Changing a minibinder against a folate pathway enzyme

The target is 2-amino-4-hydroxy-6-hydroxymethyldihydropteridine pyrophosphokinase from Alphaproteobacteria, an enzyme of folate synthesis. Its binding site combines hydrophobic patches and exposed strand edges with many arginines and lysines.

Target sequence: MIAIGANLRAPGLGPLTSRPALASLRLARAGLRPERLSRLYCARPWPAGLGPAYVNAVALVRSRLAPPVILGRLLEIERAFGRRRRRRNDPRTLDLDLLAAGTTVTGETCDPVLPHPTLHDRAFVLRPLLDVCPRWRHPVQASPLSVLLARVSRPGDTWAWKRSTRRRKGAFRLKTR

Starting 75-residue minibinder: MDEDFEDALDRAEDWAQAFRDALKGEPSDGENYNETFYIDFVLPDDPDGVIRFRYDIYKTDDPDDVRVDVYVDPA

Backbone model:
């Protein structure tokens, strides 16, 4: 399971809501083709500040690669986005996190640490996780996602992004051919 | 359920727009981009059920020529 986030607007890269889509294409080319995608979510910075809203999604990827190999590929994708900014301490325009690999549990000194050490504390991770793997249970916390989310959720912390309110019937048509 | 199907379509449309926005205005590496993806959206009322969509994504060397077609993939 891979978390996709972005919080930095950048000229020439399009809107923040397109970043998870671009990341999904890069993941596919890296041999980490998404099979499921969450909704696109917006999140407020925490603690409540004046920082820009975050865009988050989660991808479910089927892979036989070992977690350190997967992490290496995620870092290469992130670096490609970071180098476009040309600033030494530039905030990332794209964050990719390896959240979990099946039921694998690694030690706190491993690279990567699995499950991701803070995933259970983040509503902006747990809400999209519910979209892609609603029956997933945290292998260390021994808890379903609904229980984890209930511990951390707050009003207005995270919401699904929508192109147009109440425009479902006019905004999209299936192609029949 | 019709509401589950409409929810899945709404998600599929949001991602189709996100793909179009991600590719618009950015030139490719000098080659046409033509990819097919299969994405499953889990049903809100049935955590074991999915609706599968096929995305056909086209981009030519014209930066304004981006097309994303979405189809329901048969079960």
């Amino acid at each position: 399971m891979i978390a996709i986030g972005a919080n930095l607007r950048a000229p020439g890269l399009g809107p923040l809501t397109s970043r998870p889509a671009l990341a999904s294409l890069r993941l596919a080319r890296a041999g980490l083709r998404p099979e499921r995608l969450s909704r696109l979510y917006c999140a407020r910075p925490w603690p409540a500040g004046l920082g820009p809203a975050y865009v988050n999604a989660v991808a479910l990827v089927r892979s036989r690669l070992a977690p350190p190999v997967i992490l290496g590929r995620l870092l290469e994708i992130e670096r490609a986005f970071g180098r476009r900014r040309r600033r030494r301490n530039d905030p990332r325009t794209l964050d990719l996190d390896l959240l979990a690999a099946g039921t694998t549990v690694t030690g706190e000194t491993c690279d990567p640490v699995l499950p991701h050490p803070t995933l259970h504390d983040r509503a902006f991770v747990l809400r999209p996780l519910l979209d892609v793997c609603p029956r997933w249970r945290h292998p260390v916390q021994a808890s379903p996602l609904s229980v984890l989310l209930a511990r951390v959720s707050r009003p207005g912390d995270t919401w699904a992004w929508k192109r147009s309110t109440r425009r479902r019937k006019g905004a999209f048509r299936l192609k029949t051919r | 359920m019709d509401e589950d199907f409409e929810d899945a379509l709404d998600r599929a449309e949001d991602w189709a727009q996100a793909f179009r926005d991600a590719l618009k205005g950015e030139p490719s590496d000098g080659e046409n981009y033509n990819e097919t993806f299969y994405i499953d959206f889990v049903l809100p009322d049935d955590p074991d059920g999915v609706i599968r969509f096929r995305y056909d994504i086209y981009k030519t060397d014209d930066p304004d020529d981006v097309r994303v077609d979405v189809y329901v993939d048969p079960a």

All structures and binding outcomes here are computed rather than measured. Each mutant is made from, and compared with, the best design so far, called the reference.

The first mutant combines D69W and V70E in the binder's third strand, where D69 forms a salt bridge with target K175 and V70 rests on target F172. Given these changes, it is expected to equal the reference in binding. Neither new residue keeps a steady contact, suggesting that the old side chains contribute little.

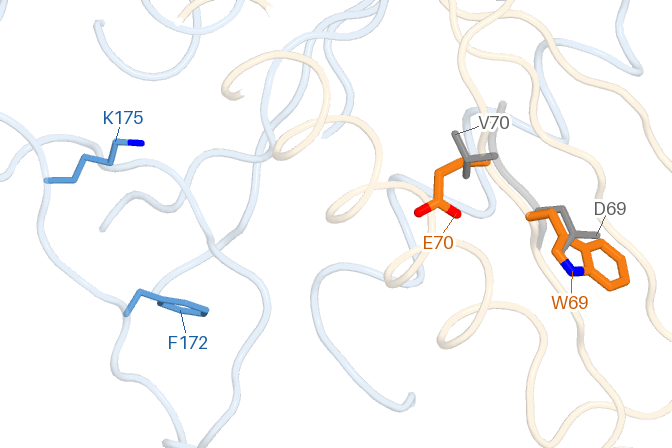
V70E and D69W near target F172 and K175, with old side chains gray, new ones orange and target residues blue. In every panel, a dashed line is a polar contact in that particular model; the description keeps to bonds found in a majority of the models.

Y71S shortens a tyrosine that lies against target K175. The modelled grip neither tightens nor loosens. Serine only grazes target L174, so the ring seems dispensable in this design.

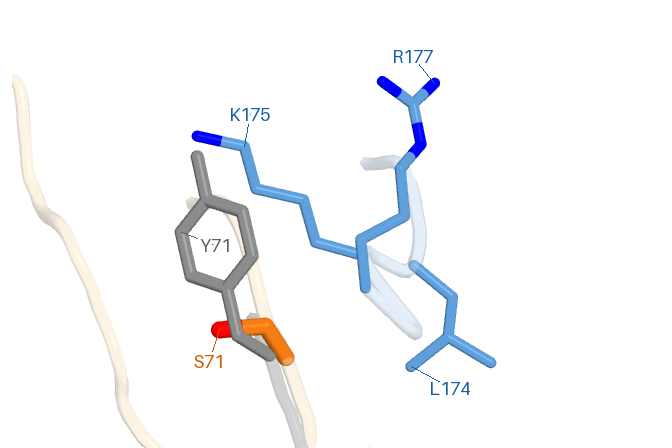
Y71S near target L174, K175 and R177.

E13L in the first helix comes with F41L in the first strand. E13 pairs with target R163 and touches F172, while F41 meets target L37. The changes are predicted to leave the binder less able to bind. L13 touches both old partners without the salt bridge, and L41 scarcely reaches target L37. This mutant alone cannot show which matters.

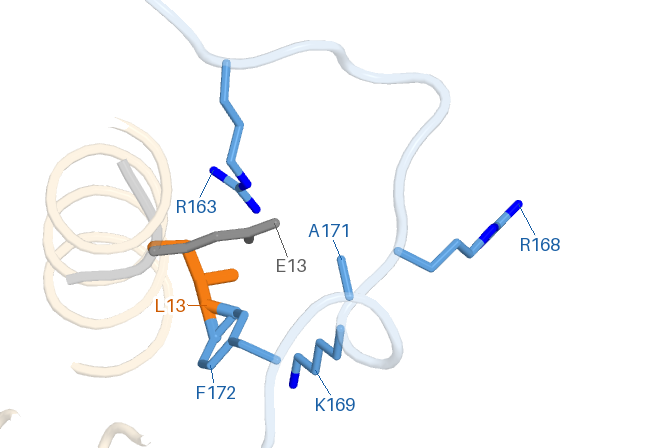
E13L near target R163, A171 and F172.

Next, E13L alone replaces the glutamate beside target R163 and F172. It boosts predicted affinity and becomes the reference. Leucine lies against both residues, and binder Q17 gains contact with target W161. A nonpolar side chain probably suits the phenyl ring and the arginine's hydrocarbon stem. The comparison also points to F41L as the cause of the previous loss.

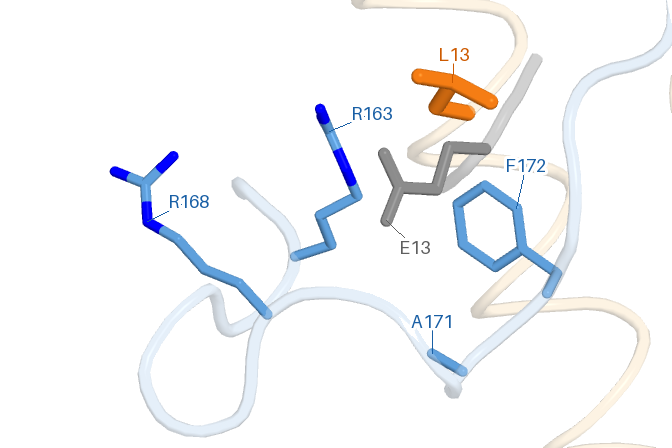
E13L beside target R163, R168 and F172.

D7Y replaces a helix aspartate that only brushes target R39. In the model, this binder should bind about as avidly as the reference, which is retained. Tyrosine also just brushes that arginine, apparently adding little buried surface.

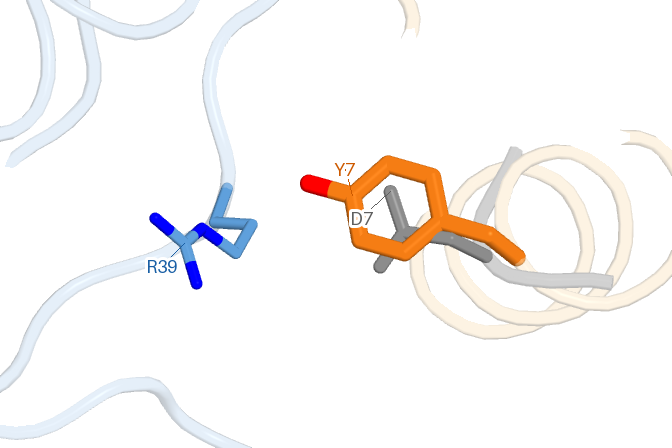
D7Y near target R39.

V50A in the second strand and P74A near the chain's end trim residues that hardly reach target R36 and R177, respectively. The mutant is expected to match the reference. Neither alanine makes lasting contact, consistent with both positions being peripheral.

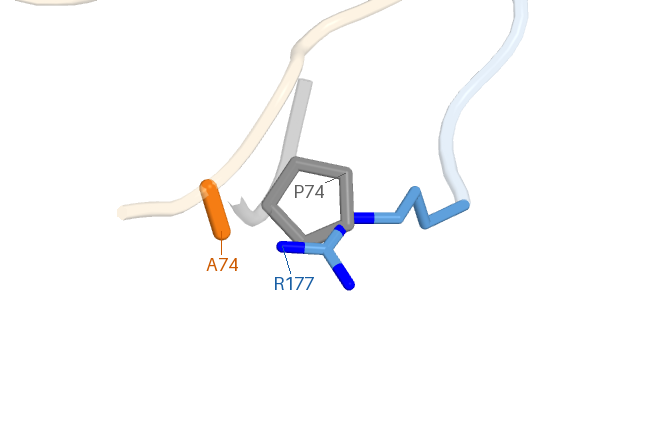
P74A near target R177.

D14Q and A16V alter the helix. D14 touches target W161, forms salt bridges with K162 and R163, and hydrogen bonds to the R163 backbone; A16 touches target F172. The computed grip is about unchanged. V16 has no steady contact, while Q14 meets target R39, L40 and W161, hydrogen bonding to the backbones of the last two. These bonds may offset the lost charge pairs.

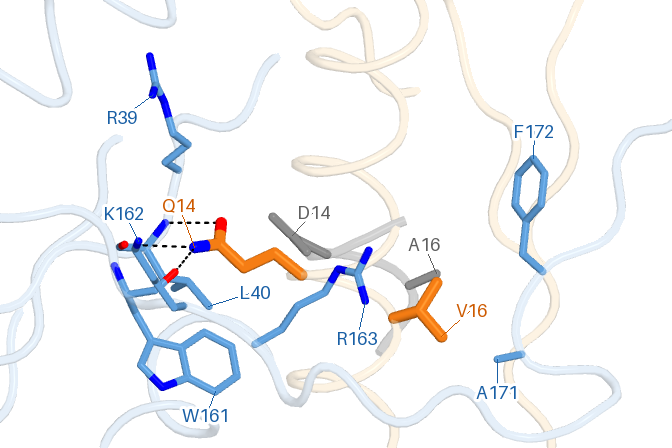
D14Q and A16V among target R39, L40, W161, K162, R163 and F172.

L13M and Y71Q replace the leucine on target R163 and F172 and the tyrosine on target K175. They are predicted to leave the binder about as able to bind. M13 retains the R163 contact, and Q71 grazes target F172. Methionine may preserve enough nonpolar character to stand in for leucine.

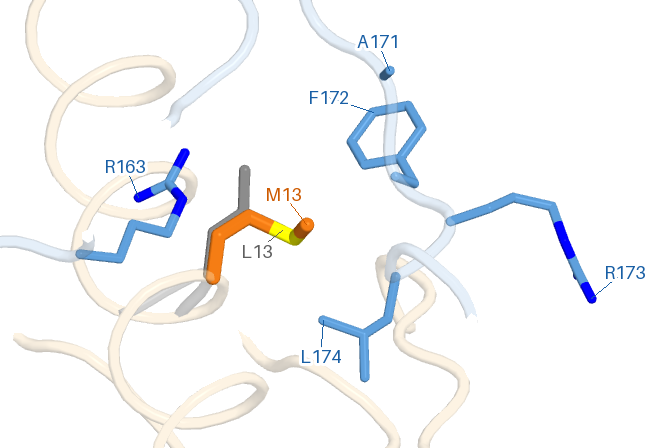
L13M near target R163 and F172.

D14H is paired with F37P. D14 engages target W161, K162 and R163, while F37, in the first strand, covers target L25 and A28. The pair severely compromises predicted affinity. H14 keeps only the bond to the R163 backbone, binder D10 loses its links to target K162 and R163, and P37 meets target S24, P34 and L37 instead. Both the disrupted charge network and proline's poor fit to strands are plausible causes.

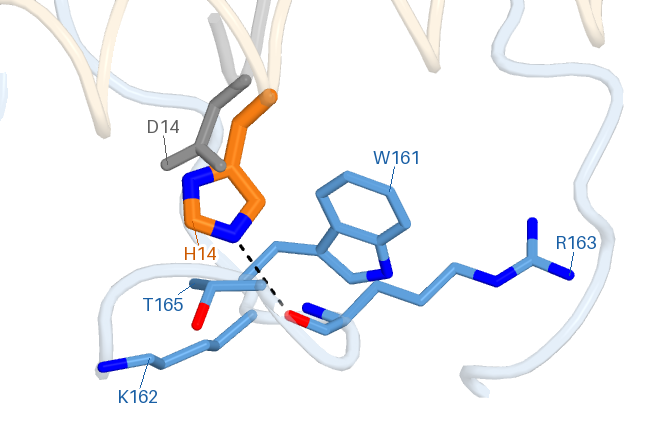
D14H near target W161, K162 and R163.

A22S changes a helix residue touching target S18 and L22, and I39Y a strand residue lying across target P34, R36 and L37. This binder is predicted to bind less avidly than the reference. Serine keeps both partners, whereas tyrosine loses R36. A hydroxyl beside leucine or an oversized ring could be responsible, but the changes are not tested separately.

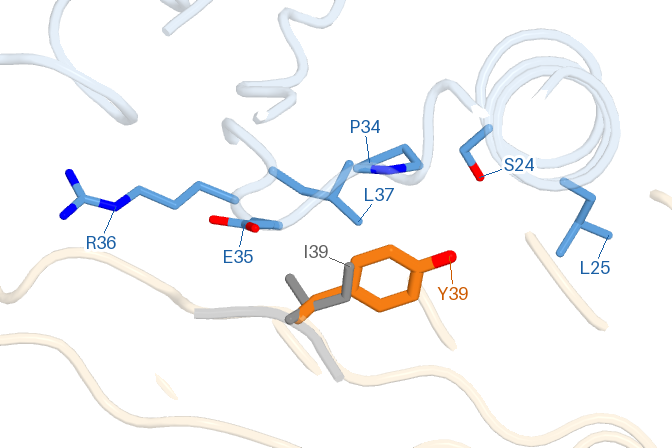
I39Y near target P34, R36 and L37.

A18L comes with E35D. In the helix, A18 barely reaches target T17, S18, A21 and L40; in the first strand, binder E35 has no steady partner. Given both changes, the mutant is expected to surpass the reference, and both are carried forward. L18 nestles against target S18, L40 and W161, and D35 forms a salt bridge with target R33. Filling a hydrophobic gap, adding a charge pair, or both may explain the gain.

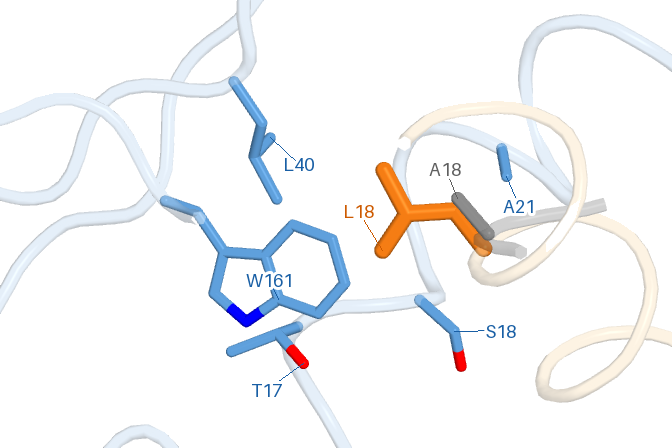
A18L among target S18, L40 and W161.

L13E restores glutamate where leucine contacts target R163 and F172. The modelled grip loosens. The salt bridge returns, but the F172 contact goes, and binder Q17 loses target W161 and R163. Nonpolar packing again appears more valuable here than complementary charge.

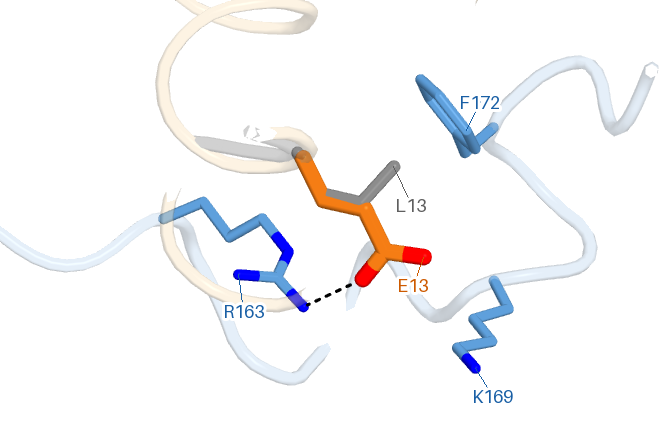
L13E near target R163, K169 and F172.

L18F and F37L exchange hydrophobic shapes, where L18 touches target S18, L40 and W161 and F37 touches target L25 and A28. The binder is predicted to remain about as able to bind. F18 meets target T17, L40 and W161, while the new leucine only skims the target. The positions may tolerate these substitutions, or their effects may cancel.

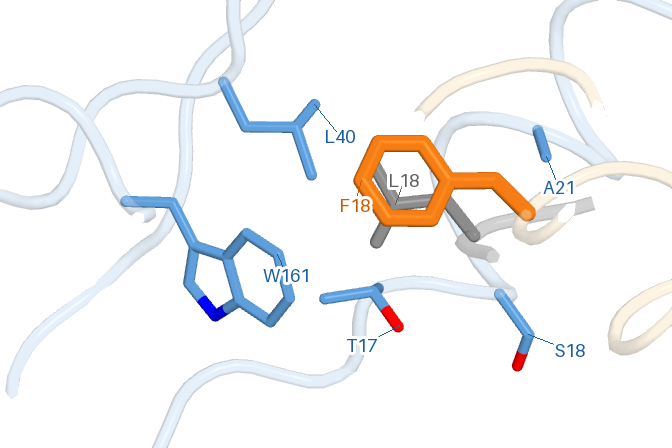
L18F among target T17, L40 and W161.

Y71S now accompanies V72P. Y71 lies against target R173 and K175, while V72 touches target L174 and shares a backbone hydrogen bond with K175. The pair spares predicted affinity. Neither replacement holds a steady contact, so the contacts do not explain this tolerance.

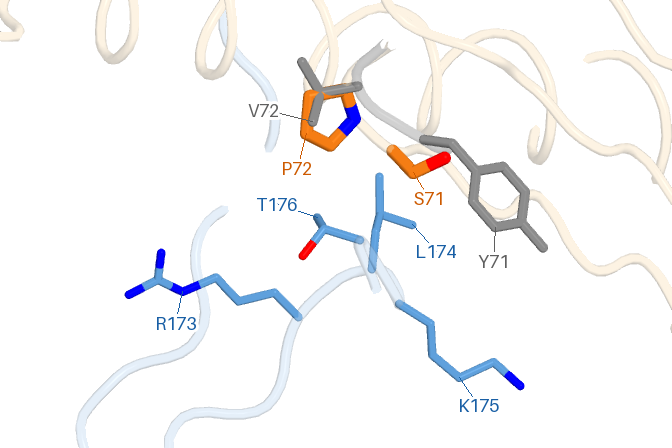
V72P and Y71S along target R173, L174 and K175.

L13E and D35E revert the leucine on target R163 and F172 and the aspartate paired with target R33. In the model, this binder should bind less avidly than the reference. E13 touches both partners and pairs with R163, while binder E35 pairs with target R29. Because L13E alone already lowers predicted binding, the role of D35E stays unresolved.

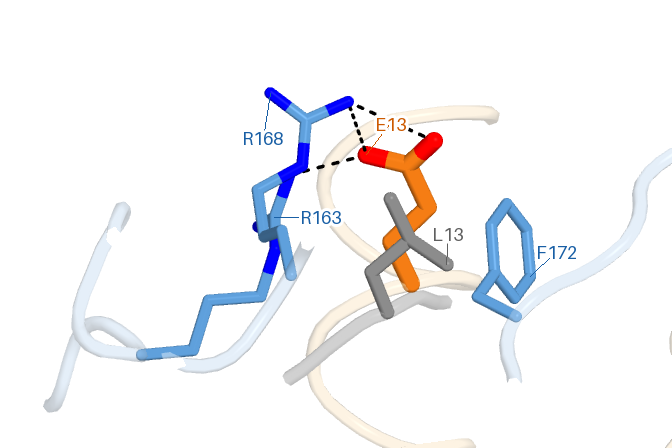
L13E beside target R163, R168 and F172.

Y71S by itself removes the ring from target R173 and K175. The mutant is expected to fall short of the reference. Serine makes no steady contact, and binder V70 loses its backbone bond to target R173. The ring may help seat this strand, but only in some backgrounds: earlier mutants tolerate serine or glutamine here, one despite losing that same bond.

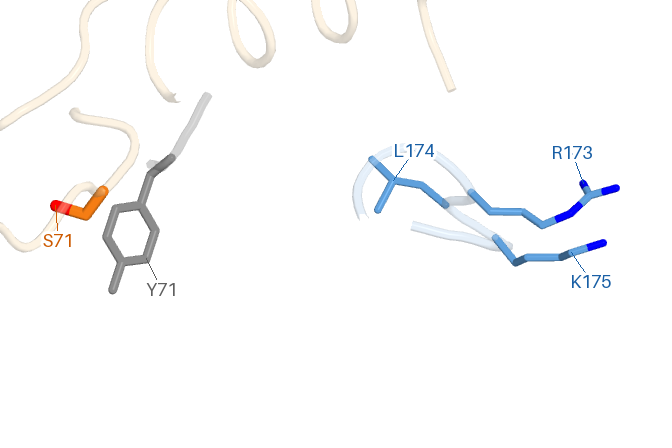
Y71S along target R173, L174 and K175.

D14E lengthens the aspartate that engages target W161, K162 and R163. It compromises predicted affinity. Glutamate keeps the W161 contact and the bond to the R163 backbone but loses both salt bridges, and binder D10 and L13 lose their hold on R163. The extra carbon probably misplaces the charge, without the alternative backbone bonds that the equally long glutamine finds.

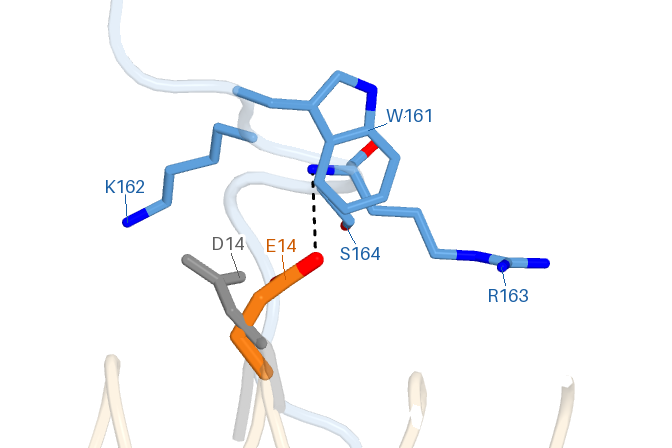
D14E near target W161, K162 and R163.

The best design carries E13L, A18L and E35D. It is predicted to bind far better than the start, and its interface is modelled with confidence.

Final sequence: MDEDFEDALDRALDWAQLFRDALKGEPSDGENYNDTFYIDFVLPDDPDGVIRFRYDIYKTDDPDDVRVDVYVDPA

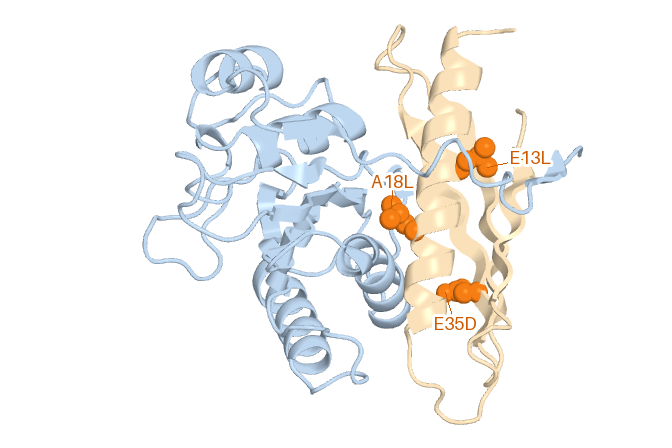
The final complex, with the target pale blue, the binder pale orange and the side chains changed from the start as orange spheres.

The predictions favor a binder helix with sizable nonpolar side chains at position 13, against target R163 and F172, and at 18, against target L40 and W161. Leucine serves at both. They also favor aspartate at 14, which joins binder D10 in pairing with target K162 and R163. Aspartate at 35 reaches target R33, though its benefit is never separated from that of L18. Binder W15, F19, A22, F37, I39 and V42 supply further packing, and the first and third strands hydrogen bond to the target's backbone.

The predictions favor keeping binder F41 and Y71 and avoiding glutamate at 13 or 14, as well as the combinations D14H with F37P and A22S with I39Y. Even on this positively charged surface, an acid appears useful only where its position and length fit.